Side-chain replacements in a nanobody modelled against a DUF3489 domain-containing protein

The nanobody covered a surface of helices and adjoining loops on its target, a DUF3489 domain-containing protein from Alphaproteobacteria. Basic, acidic and hydrophobic side chains all lay within this patch. Structures and outcomes alike were computed, not measured, so every verdict on binding is a prediction from a modelled interface.

Target sequence: MASQTPKSSNHKKSKANTAAVSKAATAKPSKLDRVVTLLRQKKGASLEELCTITGWQIHSVRGAIAGSLKKKGHVITSEKIDGIRRYRIGETE

Starting nanobody: QVQLVESGGGLVQAGGTLKLSCAASGSISSIYAMAWYRQAPGKQRELVASIFKGGETNYADSVKGRFTISKDNAENTLYLRMNSLKPEDTAVYYCKALDYESGYLYSYWGQGTQVTVSS

Predicted structure:
Amino acid sequence: MASQTPKSSNHKKSKANTAAVSKAATAKPSKLDRVVTLLRQKKGASLEELCTITGWQIHSVRGAIAGSLKKKGHVITSEKIDGIRRYRIGETE
Amino acid sequence: QVQLVESGGGLVQAGGTLKLSCAASGSISSIYAMAWYRQAPGKQRELVASIFKGGETNYADSVKGRFTISKDNAENTLYLRMNSLKPEDTAVYYCKALDYESGYLYSYWGQGTQVTVSS
Repeated sequence: MASQTPKSSNHKKSKANTAAVSKAATAKPSKLDRVVTLLRQKKGASLEELCTITGWQIHSVRGAIAGSLKKKGHVITSEKIDGIRRYRIGETE
Repeated sequence: QVQLVESGGGLVQAGGTLKLSCAASGSISSIYAMAWYRQAPGKQRELVASIFKGGETNYADSVKGRFTISKDNAENTLYLRMNSLKPEDTAVYYCKALDYESGYLYSYWGQGTQVTVSS
């Protein structure tokens, strides 16, 4: 599935003849993979930290958390630490 | 333990050029990403440009084609070359670094440098 022409929500399940499928083991991680990496760490990540590693605007980071990651089955939790909301992947599903 | 010091700001005429520097010092283990943010008075701080480990760069749409982010790994210094400056680029510019080692994320900010673009 292509990522950008019509409003296809599926880039999901597309393997997309994307050249990306098999090179993931040693290649530069996708931007979504970078988000998951930070969200799995013990303290999680703030929205700004996620913007920094992806180059995305904050609304795109929110969209990934509220949409893309949840559709992939991740459970996202958050808490405020020192006035900053930090997000984490909880593996309760 | 990481300190970030920005420099290179100032007053410049519209259409002008500035080059910002951000020197990183202290116990730097593994820089995962670095970025420039900016904040105009009364506005939210916004991402301007970022560089991910391995060299991938990203830019806000408002600065693409005008700004260039780069990093000197030997000197641990991040740069932002800003060309064709506009009054709407007026802001305090902040350097940010993410250091990620063995599952621990550390986030550092500089104190900022003022850029003022007069018309």

Numbering is sequential along each chain and follows no antibody scheme. Residues belong to the nanobody unless marked as the target's. Initially, Y32, A33, F52 and L105 lay around target L38 and I53, E56 paired with target K28, K31 and R34, and framework Y37 and R45 engaged target E48. A script made each mutant from the best design so far, called the baseline.

The first mutant, Y32I/L98M, replaced a CDR1 tyrosine resting on target L38 and I53 and a CDR3 leucine resting on target E49 and T52. It was predicted to bind far worse. M98 kept the leucine's partners and added target I53, but I32 only grazed that residue and the nanobody shifted. Lost aromatic cover may have contributed.

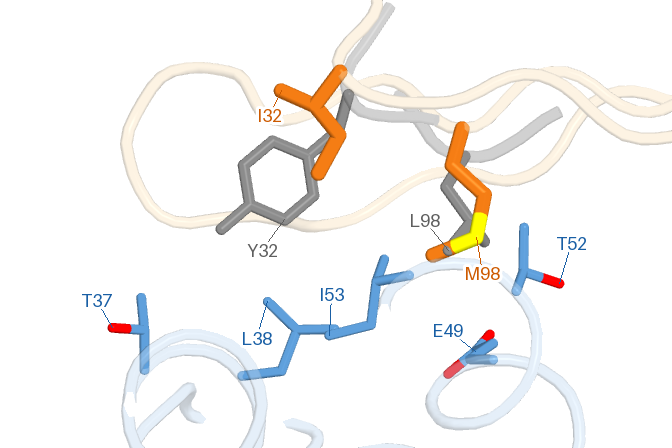
Y32I/L98M near target L38, E49, T52 and I53, with old side chains gray, new ones orange and target residues blue. Throughout, dashed lines are the polar contacts of just the one model drawn; a bond that most other predictions lack is treated as absent in the text.

S102D/Y104S altered CDR3, where S102 had no stable contact and Y104 brushed target Q41. The mutant was a poorer predicted binder. Both new residues behaved much like the old, so the contacts did not explain the result.

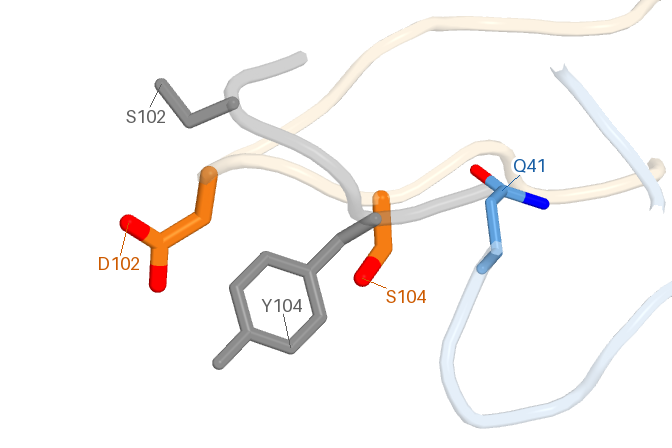
S102D/Y104S beside target Q41.

In Y32F/S107A, hydroxyls were removed from the tyrosine against target L38 and I53 and the serine against target E49. A much weaker binder was expected, and the model could not place it reliably. Either hydroxyl might have mattered, but their effects were not separated.

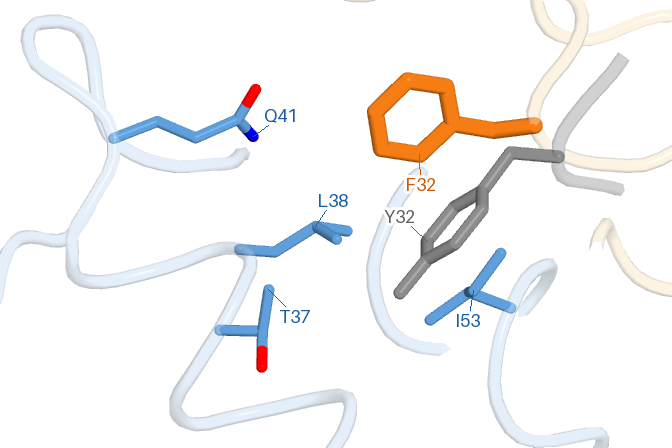
Y32F with target T37, L38, Q41 and I53.

S50I/N58S changed CDR2, where S50 lightly touched target T52 and G55, while N58 hydrogen-bonded to target K31 and lay against target G55. This mutant was predicted to bind far worse and had no dependable orientation. A branched isoleucine may have crowded the interface, or the shorter serine may have fallen short of the lysine.

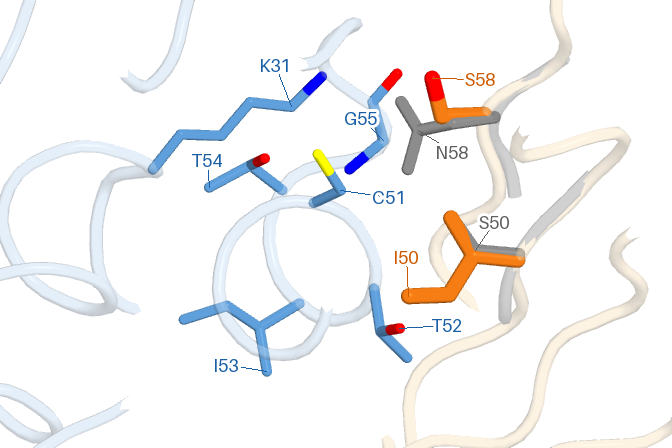
S50I/N58S overlaid on the baseline pose, near target K31, T52 and G55.

A33Y/L105D replaced an alanine touching target I53 and a leucine lying on target L38 and E49. The result was a much poorer predicted binder whose placement was uncertain. Aspartate would plausibly be repelled by target E49, and tyrosine may have been too bulky for the alanine's space.

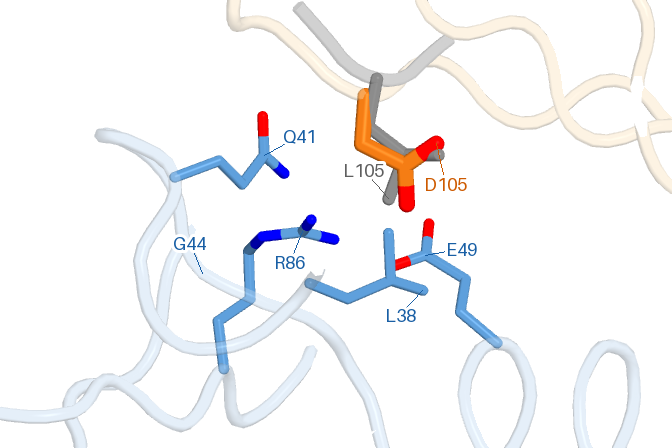
L105D superimposed on the baseline pose, with target L38, Q41 and E49.

F52L/Y104V exchanged aromatic side chains for smaller aliphatic ones. F52 had rested against target R34 and I53, and Y104 had skimmed target Q41. The mutant was predicted to bind better and became the baseline. L52 retained target I53, V104 settled against target K42 and K43, and S50 and K96 gained contacts with target T52, although CDR1 lost some packing. Closer seating against the target loop was a possible cause, but neither replacement was tested alone.

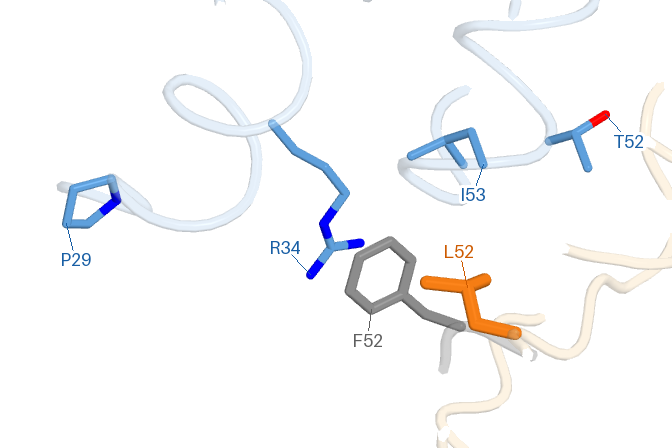
F52L with target R34, T52 and I53.

E56P/Y100G removed a glutamate salt-bridged to target R34 and a tyrosine that lay against target Q41 and hydrogen-bonded to it. It was expected to be a weaker binder. P56 scarcely reached the arginine, and G100 made no lasting contact. Losing the charge pair, the tyrosine's contacts or both probably accounted for the decline.

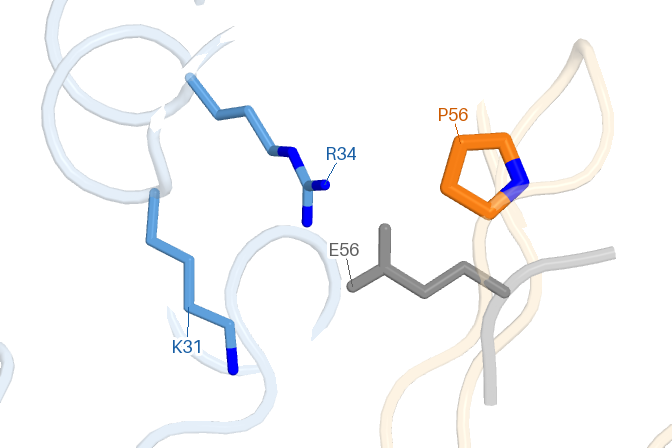
E56P near target K31 and R34.

A35S/Y106R involved an alanine just touching target T52 and a tyrosine with no regular partner. Predicted binding was worse, even though S35 formed a hydrogen bond to target T52 and R106 grazed target E49. The contacts offered no clear reason, although a new hydrogen bond need not repay the cost of stripping water from a polar group.

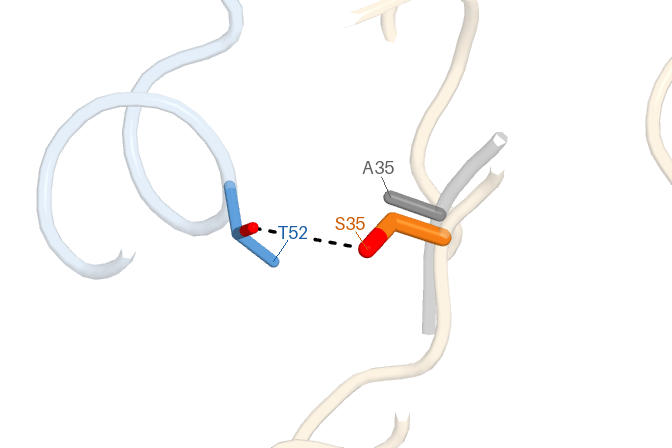
A35S beside target T52.

L105W/Y106N enlarged the leucine on target L38 and E49 and replaced its unengaged neighbour. This gave a far poorer predicted binder. W105 met target L38 and I53, N106 stayed free, and packing was lost between V104 and target K42 and between S50 and target T52. The large indole may have disturbed the surrounding fit.

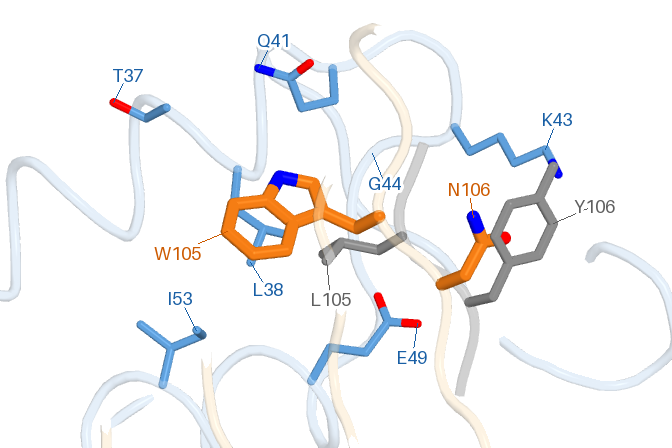
L105W/Y106N among target L38, Q41, E49 and I53.

In L52Q/E56P, the leucine against target I53 became polar and the glutamate paired with target R34 became proline. The mutant was expected to be a much weaker binder, and no trustworthy complex emerged. Giving up a hydrophobic contact and a salt bridge together probably left CDR2 poorly anchored.

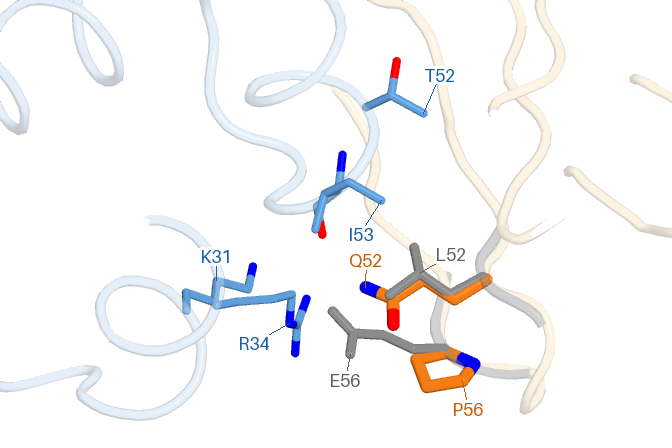
L52Q/E56P placed on the baseline pose, with target K31, R34 and I53.

Y100I/G103E replaced the tyrosine hydrogen-bonded to target Q41 and a glycine whose backbone bonded to that of target K42. A stronger binder was expected, and both replacements were carried forward. I100 lay against target Q41 without the hydrogen bond, while E103 kept the backbone bond and added packing against target K42. Y32, L52 and L105 gained contact with target L38, R34 and A45, respectively, suggesting a better fit across the interface.

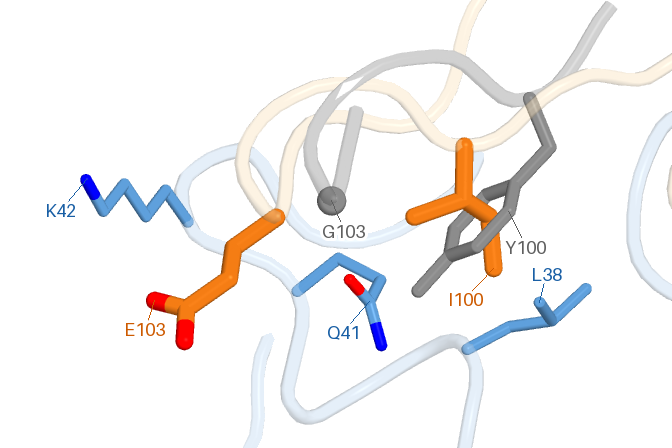
Y100I/G103E with target L38, Q41 and K42.

K53D/S102D put aspartates in place of a CDR2 lysine without a stable partner and a serine brushing target K42. It was a better predicted binder and became the new baseline. D53 formed a salt bridge with target R34, and Y32 gained a hydrogen bond to that arginine and packing against it and target T37. Y37 lost its bond to the backbone of target E48. Because D102 remained peripheral, the charge reversal at 53 seemed the likelier contributor, though it was not isolated.

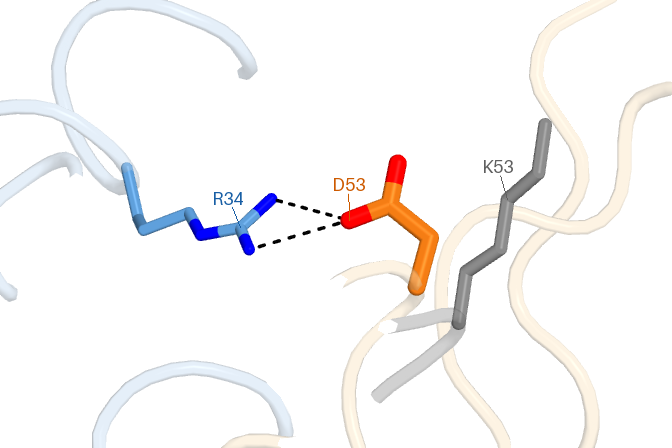
K53D beside target R34.

S50A/L105F changed a serine now hydrogen-bonded to the backbone of target T52 and a leucine nestled among target L38, Q41, A45 and E49. The mutant was predicted to bind far worse. A50 still touched the threonine but could not form the bond, F105 kept only target L38 and Q41, and K96 lost its salt bridge to target E48. The missing hydroxyl, an ill-fitting ring or both could have been responsible.

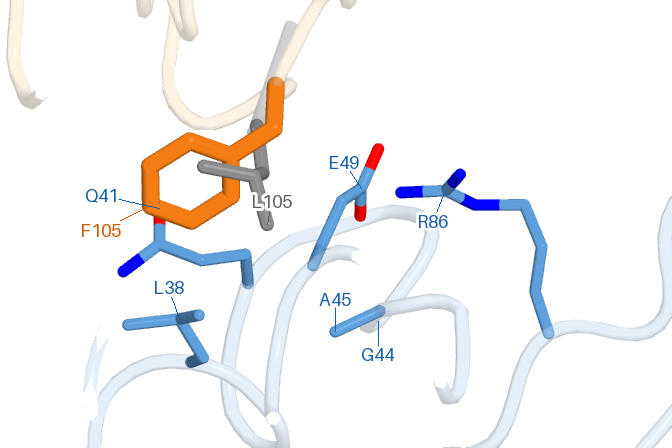
L105F among target L38, Q41, A45 and E49.

K96G/L98A truncated a lysine that paired with target E48 and hydrogen-bonded to target T52, along with the leucine on target E49 and T52. A far weaker binder was expected, and its position could not be established. Removing charge and packing together probably left this target helix with too little support.

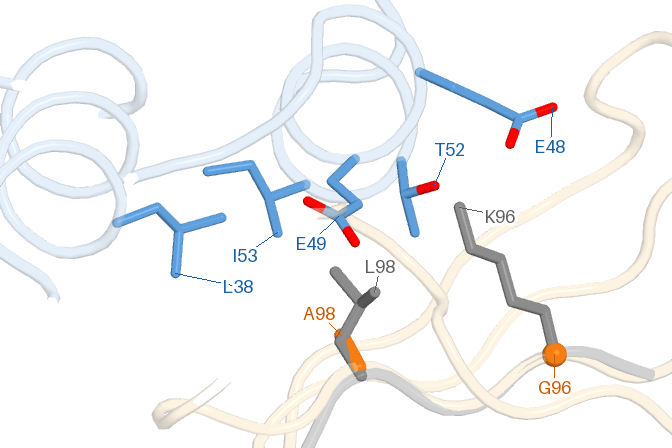
K96G/L98A overlaid on the baseline pose, near target E48, E49 and T52.

E103Y/S107D replaced the glutamate against target K42 and a serine hydrogen-bonded to target E49. It was a poorer predicted binder. Y103 preserved the glutamate's contacts, but D107 brought negative charge close to target E48 and E49, and Y32 lost hold of target R34 and T37. Repulsion between the acids was a plausible cause.

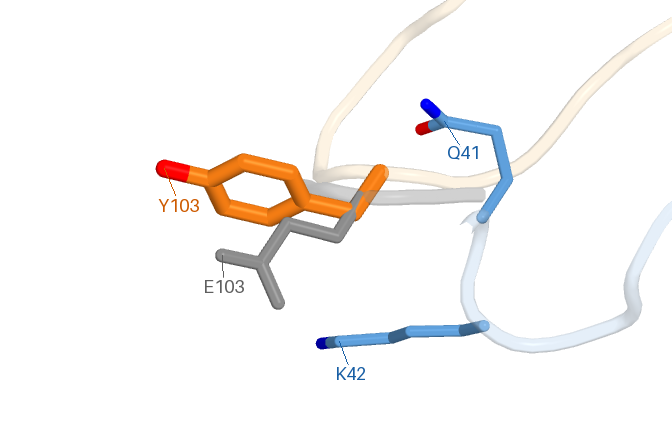
E103Y with target Q41 and K42.

L52V/S107R shortened the leucine on target R34 and I53 and put arginine in place of the serine bonded to target E49. Predicted binding was far worse. V52 kept the same partners, and R107 formed a salt bridge with target E49 but approached the positively charged target R86. The salt bridge from D53 to target R34 also disappeared. These costs may have outweighed the new pairing.

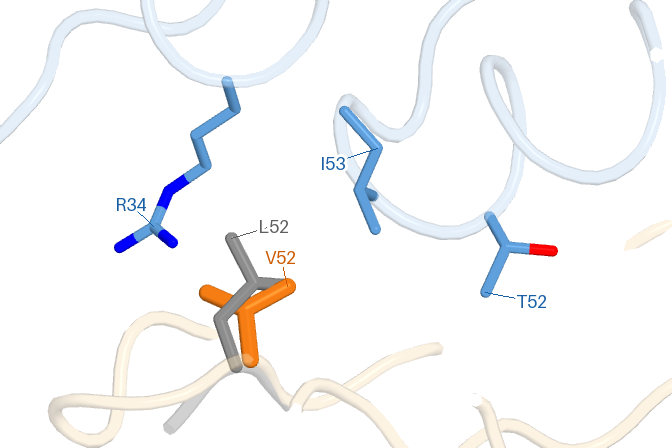
L52V near target R34, T52 and I53.

E103G/V104I restored glycine where glutamate lay against target K42 and enlarged the valine touching target K42 and K43. The mutant was predicted to bind about as well as the baseline, which was retained. G103 kept the backbone bond, I104 touched only target K42, and the D102 backbone gained a bond to that lysine. The glutamate side chain therefore appeared dispensable in this setting.

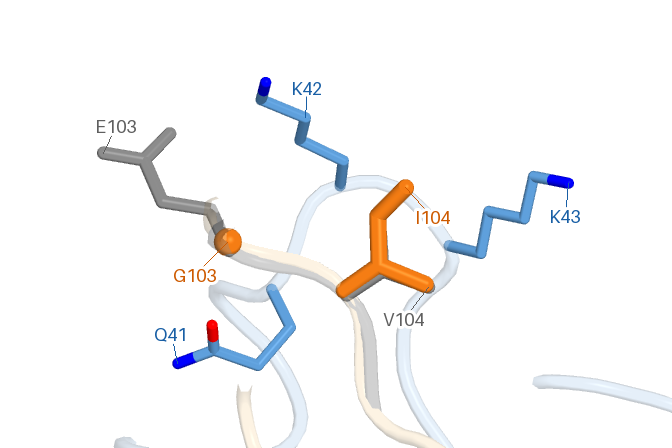
E103G/V104I beside target Q41, K42 and K43.

G54M/E103D extended a glycine that skimmed target R34 and shortened the glutamate on target K42. Predicted binding was essentially unchanged, and the baseline stayed. M54 reached target K28 and P29, while D103 reproduced the glutamate's contacts. Extra packing against that target loop apparently added little.

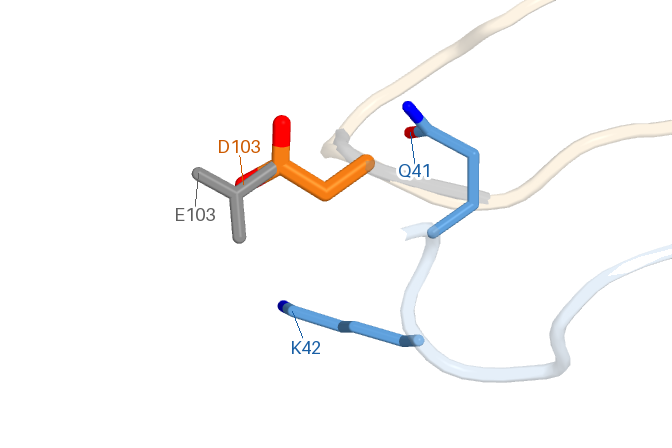
E103D with target Q41 and K42.

The best design overall carried F52L/K53D/Y100I/S102D/G103E/Y104V. It was predicted to bind far better than the starting nanobody, and its interface was modelled with confidence.

Final nanobody: QVQLVESGGGLVQAGGTLKLSCAASGSISSIYAMAWYRQAPGKQRELVASILDGGETNYADSVKGRFTISKDNAENTLYLRMNSLKPEDTAVYYCKALDIEDEVLYSYWGQGTQVTVSS

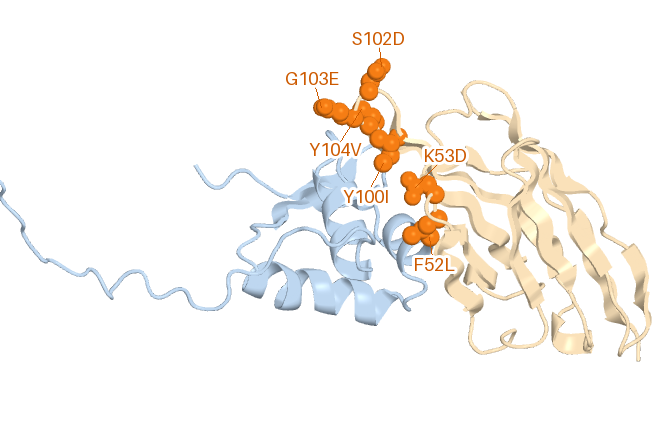
The final complex, with the target pale blue, the nanobody pale orange and side chains that differ from the start as orange spheres.

Taken together, and allowing that replacements were always paired, the predictions favored hydrophobic packing bordered by matched charges. Around target L38 and I53, they favored tyrosine at 32 and leucines at 52 and 105. Target R34 was best met by acids at 53 and 56, with N58 bonding to target K31 nearby. The helix bearing target E48, E49 and T52 was served by basic R45 and K96, aliphatic L98 and the hydroxyls of Y37, S50 and S107. Along the loop from target Q41 to K43, the preferred designs had branched aliphatic residues at 100 and 104 and a backbone hydrogen bond from 103, where the side chain mattered little. The predictions disfavored mutants with aromatic or acidic residues at 105, either charge at 107, proline at 56, truncations at 96 and 98, or replacements of Y32 or S50.